The target is a bacterial Ig-like domain-containing protein from Bacteroidales.

Target sequence: MLETYINSLDIRMELEDSIFSMYPDTLHMNIINNSDYKLLTGSRYSMKYFESGIWKSISQLENTIWADVEIPVDPQSSRGSDAILFIRNLKPGRYRIEKEFSIVIPTIKRSPNNIRITLSDEFILK

Starting minibinder: MVMMKLEFLKEVVEKLLKADEEDEEDFNFALMLLYGLRNDYPDDEEFKKVFDIFFETDEEELEKNKKPYLAELKKLVEKLEKEYKEENQ

The predicted pose of the binder on its target:
């Protein structure tokens, strides 16, 4: 029930470009929020690569020091988001960038309660 | 419809009544549903009552008067269950 309802809200993260012939310095993404909820995210992202039929985590990002920022995406809006790629020696293949978001439930009279979701999109490095 | 509304609202209130620190996900989902569907029941007094308790009531007042609010929600569940049974006989 929760997953089905969240999927109906039309919340997406989309890469501006999904095919690269050279390793990009930055992934440019758009966060599309067609829901009535505010979203919150930070600078942190993770990545996976597809190998031998499974998605494998790129552990180099686990040692990264992420800026401690809060980035809102207003209801019924979109916002650009950039991911600086500082991972070295990525091989050609199929990748997925992932970011966690909080869907903010706007209870005026209490601290915001949040539902955590992960948004993702794929790209190919040739 | 009336059956979907009664089942929906009953489930939401039951999740809210069982909320403690270990049921936070269910509590947040119930709040999410109340907010997301707030325009689907514009003239429904029961929906508005539940909505006002959780979205229009000061956190300090709700905490201070927790037992009366919980009793009110429990009465509402009982009323909704009775109405559902009467409509399906």
């Amino acid at each position: 029930m929760l997953e089905t309802y969240i999927n109906s809200l039309d919340i997406r993260m989309e890469l501006e470009d999904s095919i690269f012939s050279m390793y990009p310095d930055t992934l440019h993404m758009n966060i599309i929020n067609n829901s009535d909820y505010k979203l919150l995210t930070g600078s942190r992202y993770s990545m996976k690569y597809f190998e031998s039929g499974i998605w494998k985590s790129i552990s180099q990002l686990e040692n990264t020091i992420w800026a401690d920022v809060e980035i809102p995406v207003d209801p019924q809006s979109s916002r650009g988001s950039d991911a600086i790629l500082f991972i070295r020696n990525l091989k050609p293949g199929r990748y997925r960038i992932e970011k966690e978001f909080s869907i903010v439930i706007p209870t005026i009279k209490r601290s915001p309660n949040n539902i955590r979701i992960t948004l993702s999109d794929e790209f190919i490095l040739k | 419809m009336v059956m979907m509304k009664l089942e929906f609202l009953k489930e939401v209130v039951e999740k809210l009544l069982k909320a403690d620190e270990e049921d936070e996900e269910d509590f947040n989902f119930a709040l999410m549903l109340l907010y997301g569907l707030r325009n689907d029941y514009p003239d429904d007094e029961e929906f508005k009552k539940v909505f006002d308790i959780f979205f229009e009531t000061d956190e300090e007042e709700l905490e201070k008067n927790k037992k009366p609010y919980l009793a009110e929600l429990k009465k509402l569940v009982e009323k909704l269950e009775k109405e559902y049974k009467e409509e399906n006989q």

None of these binders has been made or tested; all structures and binding effects are computed predictions.

## Design 1

The starting binder, our first template, receives E24N and G36R. Its Glu24 has no steady target contact, while Gly36 makes a backbone hydrogen bond to target Tyr37. Would these mutations be a step backward?

Prediction: Yes, binding worsens greatly. No reliable pose emerges. Arginine may not fit where glycine lay against the target, though Asn24 could also contribute.

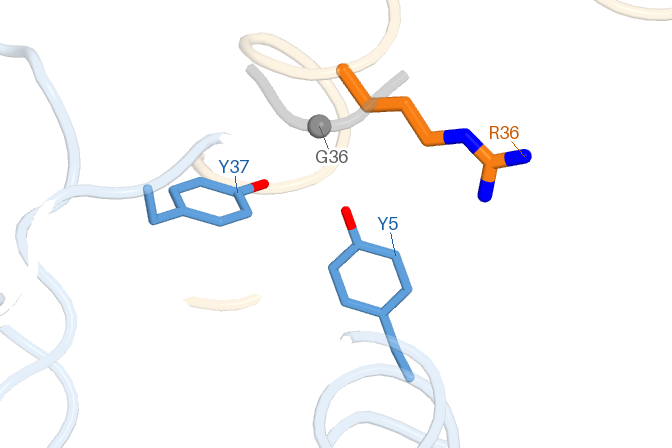
G36R beside target Tyr5 and Tyr37, with the old side chain gray, the new one orange and target residues blue. Each close-up shows one of several predicted models, with close polar atoms joined by dashes; the text goes by what most predictions agree on, which may be fewer bonds.

## Design 2

Binder Arg38 forms a salt bridge with target Asp36, and Thr57 grazes target Lys109. Good or bad for binding: R38H with T57Y?

Prediction: Bad. The pose is again uncertain. Histidine is shorter than arginine and mostly neutral, so losing the charge pair is one possible cause.

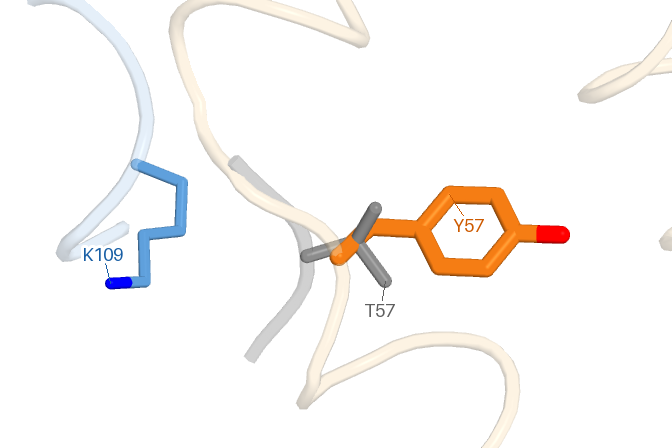
T57Y near target Lys109, with the variant laid onto the earlier pose.

## Design 3

Binder Met32, in helix 2, nestles among target Tyr5, Ile6, Tyr37, Ile103, Ile105 and Ile115; Glu56 brushes target Ile108 and Lys109. Claim: a variant with M32L and E56L should bind about as well as the template. True or false?

Prediction: True, about equally. Leu32 loses target Ile6 and Ile103 but keeps the rest, probably enough for this greasy patch. Leu56 only skims target Ile108. The template stays.

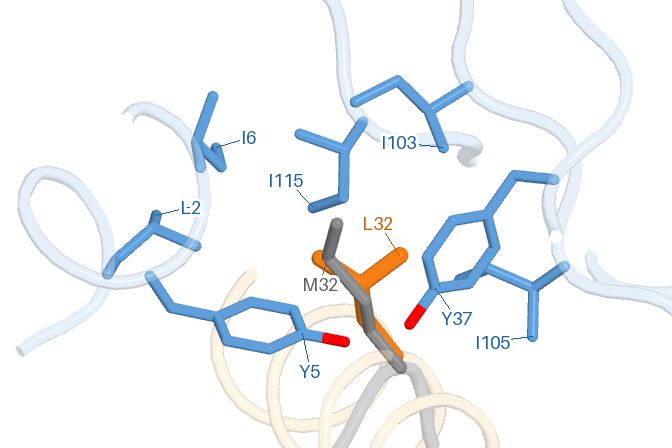
M32L among target Leu2, Tyr5, Ile6, Tyr37, Ile103, Ile105 and Ile115.

## Design 4

Binder Leu16 has no steady target contact. Glu59, in helix 4, rests against target Arg110 and shares a backbone hydrogen bond with target Lys109. Would L16M and E59D set the binder back?

Prediction: No, this is a large step forward. Asp59 trades the backbone bond for a salt bridge with target Arg110, while Met16 makes no steady contact. Binder helix 1 also engages: Met4 meets target Ser8, and Lys5 reaches target Tyr5 and Asp36. These contacts may explain the gain, but neither mutation can be credited alone. Both enter the template.

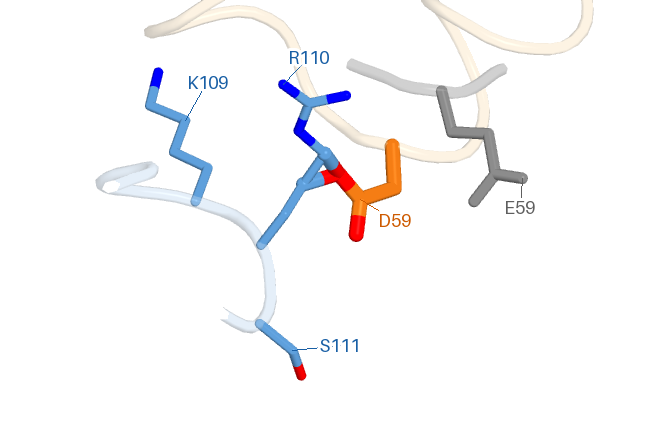
E59D near target Lys109, Arg110 and Ser111, with the old binder laid onto the new pose.

## Design 5

Binder Lys5 lies against target Tyr5 and pairs with target Asp36; Asn39 and Ala71 have no steady partners. Good or bad for binding: K5Q, N39K and A71K?

Prediction: Neither. Gln5 hydrogen-bonds to target Tyr5, and Lys39 takes over the salt bridge to target Asp36, perhaps compensating for the charge lost at position 5. The template stays.

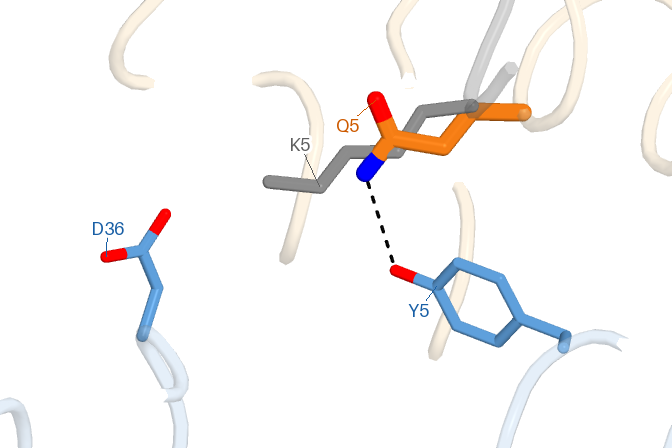
K5Q beside target Tyr5 and Asp36.

## Design 6

Binder Asn28 hydrogen-bonds to target Asn113, Phe54 grazes target Arg110, and Asp59 pairs with that arginine. Claim: N28L, F54Q and D59Q should leave binding about level. True or false?

Prediction: True. Leu28 packs against target Ile105, Asn113 and Ile115, Gln54 brushes target Thr107, and Gln59 moves to target Ile108. Either new packing offsets the lost polar bonds or those bonds matter little. Nothing is carried forward.

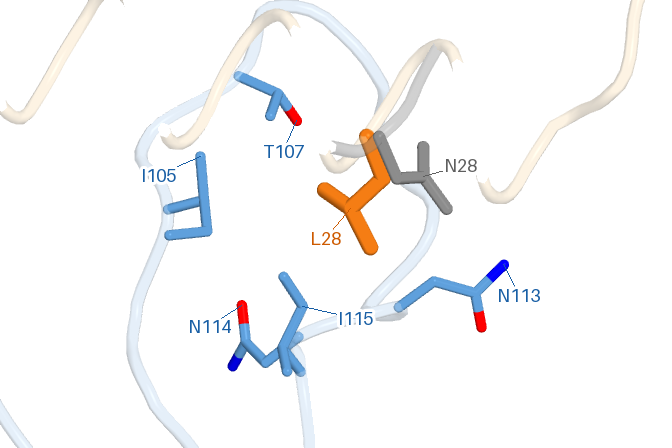
N28L among target Ile105, Thr107, Asn113, Asn114 and Ile115.

## Design 7

Neither binder Val77, in helix 4, nor the terminal Gln89 steadily touches the target. Would V77A and Q89N be a step backward?

Prediction: No, more like standing still. The replacements also lie away from the interface, which likely explains it. The template stays.

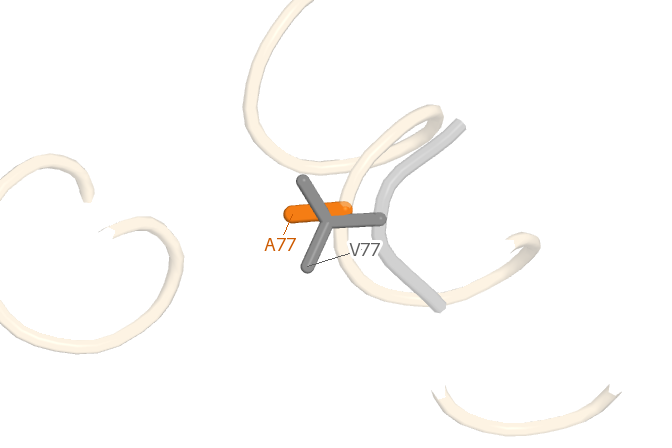
V77A, with no target residue close enough to draw.

## Design 8

Binder Lys5 contacts target Tyr5 and Asp36, Met32 sits against target Tyr5, Tyr37, Ile103 and Ile105, and Asp43 has no steady partner. Good or bad for binding: K5R, M32L and D43N?

Prediction: Good. Arg5 keeps the salt bridge and adds a hydrogen bond to target Tyr5, as its broad guanidinium group allows. Leu32 adds target Ile115; Asn43 stays clear. M32L accompanied no gain in design 3, so arginine is a plausible but unproven contributor. All three mutations join the template.

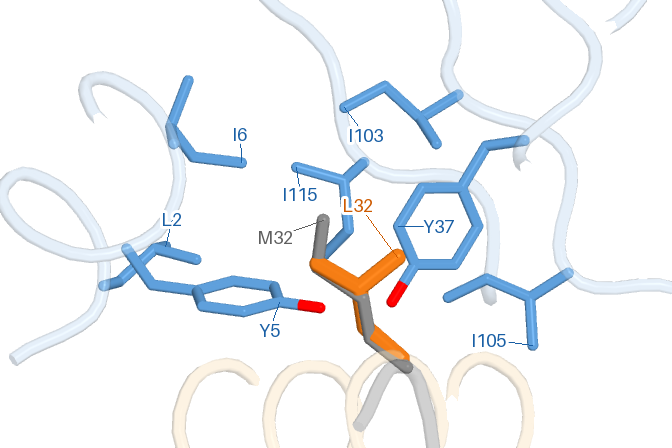
M32L among target Leu2, Tyr5, Ile6, Tyr37, Ile103, Ile105 and Ile115.

## Design 9

Binder Val12 touches target Met1, Phe29 covers target Met1, Leu2 and Tyr5, and Tyr35 lies against target Tyr37 and Pro106. Claim: V12Y, F29M and Y35Q should make little difference to binding. True or false?

Prediction: False; the variant binds far worse. Tyr12 and Gln35 keep the old partners, and Gln35 even hydrogen-bonds to the backbone of target Val104. Met29, however, holds only target Leu2. Losing aromatic surface at 29, 35 or both may be responsible.

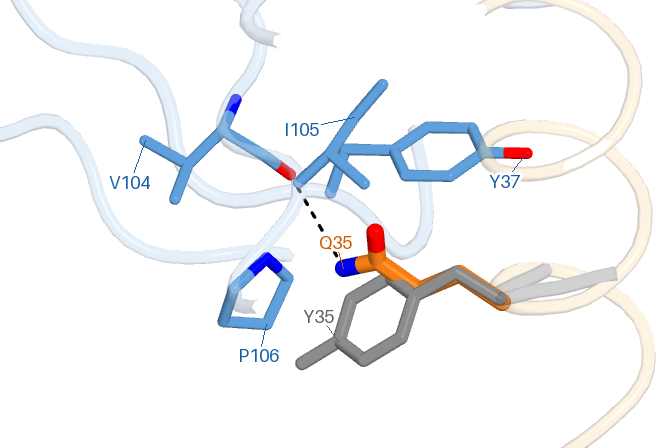
Y35Q beside target Tyr37, Val104, Ile105 and Pro106.

## Design 10

Binder Phe8 contacts target Met1, Thr4 and Tyr5, and Phe29 contacts target Met1, Leu2 and Tyr5. Phe55 rests on target Ile105 and Thr107, with a backbone bond to target Ile108. Would F8Q, F29T and F55W be a setback?

Prediction: Yes, a large one. Gln8 retains only target Tyr5, and Thr29 only target Leu2. Trp55 keeps its packing but hydrogen-bonds to the backbone of target Pro106 instead. The smaller polar residues probably leave the target's N-terminal hydrophobic surface poorly covered.

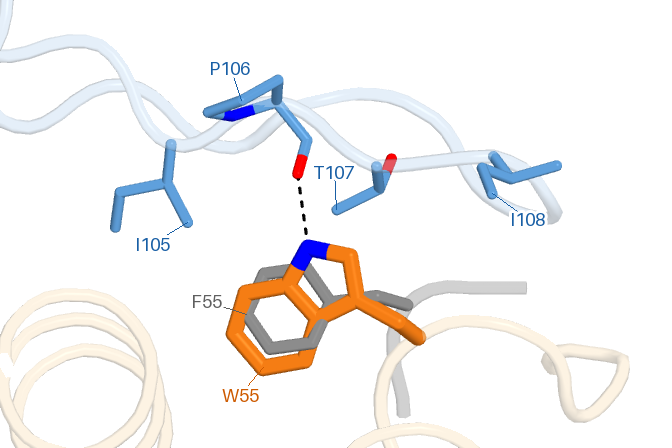
F55W beside target Ile105, Pro106, Thr107 and Ile108.

## Design 11

Binder Leu33 touches target Tyr5, Gly36 skims target Asp36 and Tyr37, and Glu56 grazes target Ile108. Good or bad for binding: L33I, G36H and E56K?

Prediction: Very bad. Ile33 keeps its partner and Lys56 packs against target Ile108. His36 presses on target Asp36 and Tyr37 and hydrogen-bonds to the aspartate, which loses its bonds to binder Arg5 and Arg38. Together with design 1, this suggests little room for bulk at binder position 36.

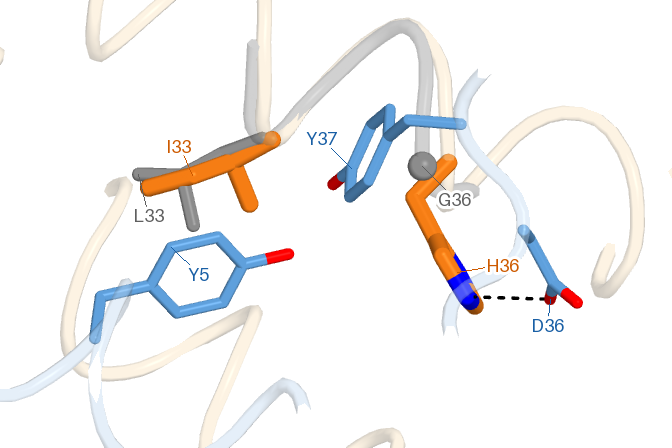
G36H and L33I near target Tyr5, Asp36 and Tyr37.

## Design 12

Binder Leu31 contacts target Ile105 and Asn113, Thr57 brushes target Ile108, and Leu62 has no steady partner. Claim: L31F, T57I and L62D should leave binding about unchanged. True or false?

Prediction: False; binding is much weaker. Phe31 reaches target Ile105, Pro106 and Ile108, while Ile57 and Asp62 make no steady contact. Binder Phe55 loses target Ile105 and Thr107, so the new ring may displace it. New salt bridges to target Arg110 apparently cannot compensate.

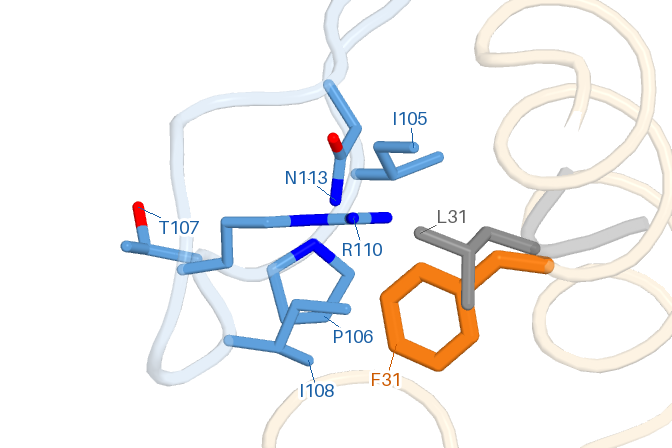
L31F among target Ile105, Pro106, Thr107, Ile108, Arg110 and Asn113.

## Design 13

Binder Tyr35 lies against target Tyr37 and Pro106, Asp59 now rests on target Lys109, and Leu62 is unengaged. Would Y35W, D59T and L62Q be a step backward?

Prediction: No, binding holds about steady. Trp35 and Thr59 keep the same partners, and Gln62 has none. Either aromatic ring seems to suit the flat tyrosine and proline surfaces. The template stays.

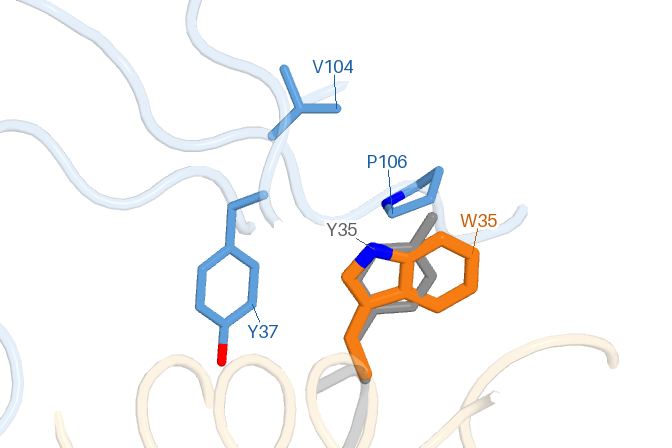
Y35W beside target Tyr37, Val104 and Pro106.

## Design 14

Binder Arg5 bonds to target Tyr5 and Asp36, and Glu11 touches target Met1. Good or bad for binding: R5E with E11F?

Prediction: Bad, by a wide margin. The pose shifts, neither new residue holds a contact, and binder Phe8 and Val12 lose contacts too. Repulsion between Glu5 and target Asp36 may help unseat helix 1.

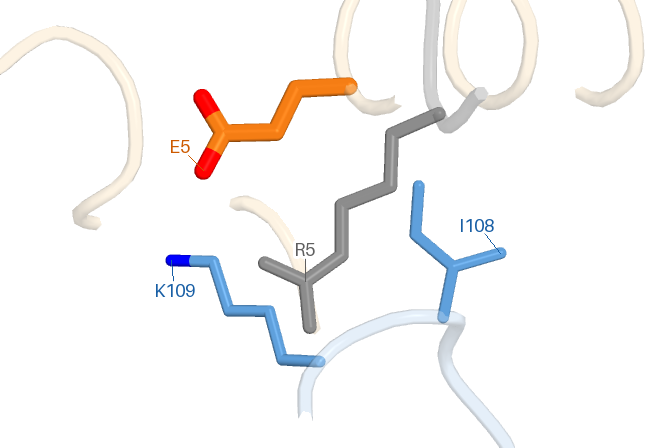
R5E with target Ile108 and Lys109, the old binder laid onto the new pose.

## Design 15

Binder Glu56 skims target Ile108, and Asp59 leans on target Lys109. Claim: a variant with E56M and D59E should roughly match the template. True or false?

Prediction: True, they bind about equally. Met56 packs against target Ile108, while Glu59 only grazes target Lys109 and Arg110. This edge appears tolerant, and aspartate at 59 looks dispensable here. Neither mutation is kept.

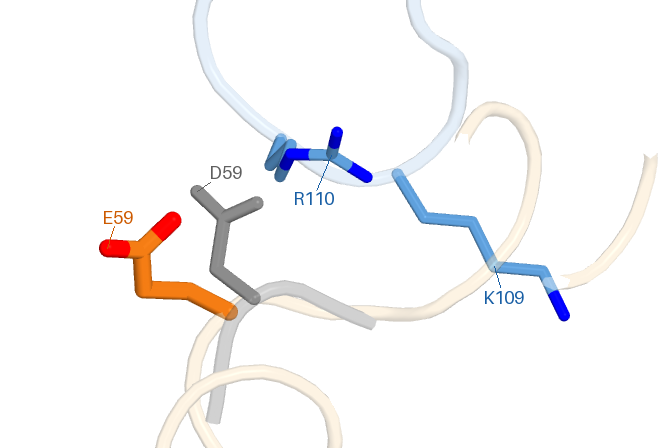
D59E near target Lys109 and Arg110.

## Design 16

Binder Phe27 rests against target Arg110, Tyr35 contacts target Tyr37 and Pro106, and Leu62 has no steady partner. Would F27M, Y35K and L62E set the binder back?

Prediction: Yes, binding worsens. Met27 and Glu62 make no steady contact, and Lys35 loses target Pro106. Flexible chains probably replace the rings poorly, though the mutations' effects cannot be separated.

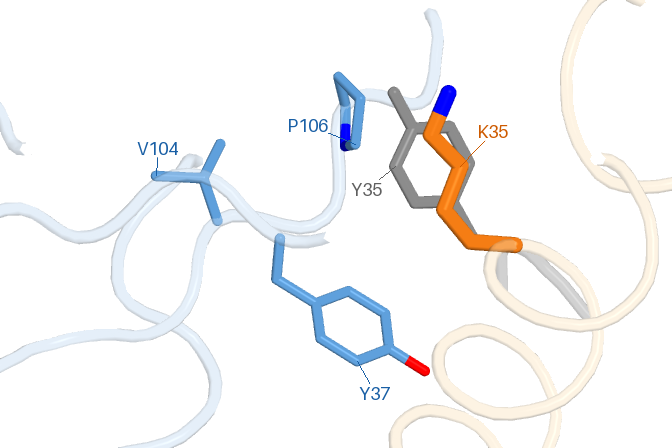
Y35K beside target Tyr37, Val104 and Pro106.

## Design 17

Binder Arg5 bonds to target Tyr5 and Asp36, Glu24 is unengaged, and Phe29 covers target Met1, Leu2 and Tyr5. Good or bad for binding: R5L, E24D and F29E?

Prediction: Very bad. Leu5 and Asp24 lack steady contacts, and helix 1 loosens. Glu29 sits against target Leu2 and Ile115. Lost polar bonds at 5 and a charge on a hydrophobic surface are both plausible causes.

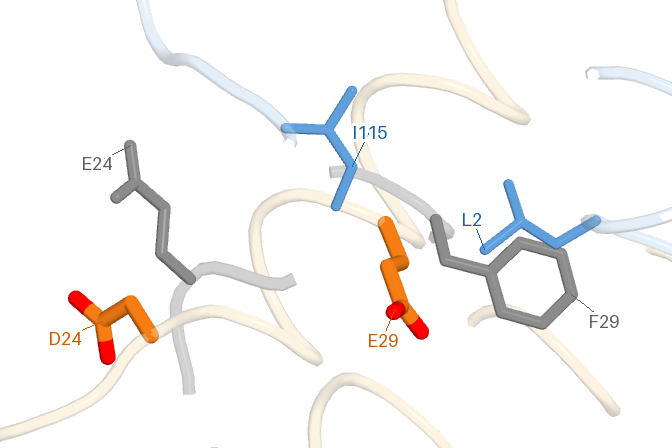
F29E and E24D with target Leu2 and Ile115, the old binder laid onto the new pose.

## Design 18

Binder Arg5 links target Tyr5 and Asp36, while Asp59 touches target Lys109. Claim: R5W with D59Q should bind about as well as the template. True or false?

Prediction: False; it binds far worse. Trp5 packs against target Tyr5 without arginine's polar bonds, and Gln59 moves to target Arg110. Binder Met4 and Val12 also lose contacts. Since Gln59 was tolerated in design 6, Trp5 is the likelier cause.

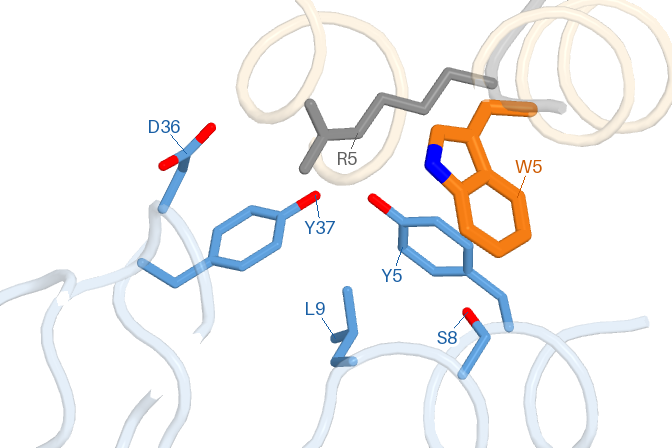
R5W among target Tyr5, Ser8, Leu9, Asp36 and Tyr37.

## Design 19

Binder Phe8 contacts target Met1, Thr4 and Tyr5, Glu25 touches target Leu2, and Asp59 touches target Lys109. Would F8W, E25W and D59W be a step backward?

Prediction: Yes, binding weakens. The tryptophans keep the old partners, and Trp25 adds target Ile115. Binder Met4 loses target Ser8, and Phe55 loses its backbone bond to target Ile108, but the contacts give no clear explanation.

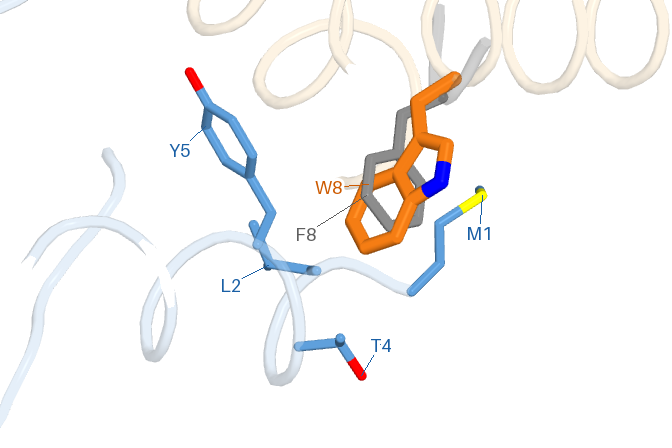
F8W beside target Met1, Leu2, Thr4 and Tyr5.

## What the predictions favor

The best binder is design 8, carrying K5R, L16M, M32L, D43N and E59D. It has a confidently modelled interface and is predicted to bind far better than the start.

Final sequence: MVMMRLEFLKEVVEKMLKADEEDEEDFNFALLLLYGLRNDYPNDEEFKKVFDIFFETDDEELEKNKKPYLAELKKLVEKLEKEYKEENQ

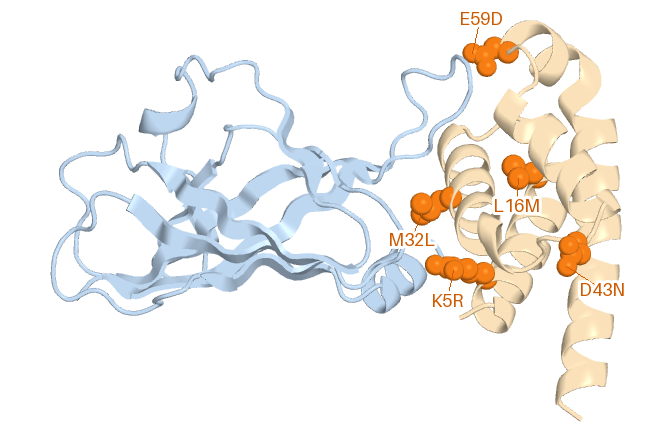
The final complex, target pale blue and binder pale orange, with side chains that differ from the start as orange spheres.

Most mutations came in groups, so these preferences are inferences. The predictions favor a hydrophobic center on binder helix 2: leucine or methionine at 32 against target Tyr5, Tyr37 and the nearby isoleucines, Phe29 over target Met1, Leu2 and Tyr5, and tyrosine or tryptophan at 35 against target Tyr37 and Pro106. Binder Phe8 helps cover the target's N-terminus, while Leu31 and Phe55 share target Ile105.

Beside this center, the predictions favor a long polar side chain at binder position 5, with arginine reaching both target Tyr5 and Asp36. Glutamine is tolerated there when Lys39 supplies the charge. Binder Arg38 is also worth keeping near target Asp36. Positions 56 and 59 accept several kinds of side chain.

The modelled results argue against bulk at binder positions 31 and 36, acidic or hydrophobic residues at 5, and giving up the aromatic rings at 8, 29 and 35.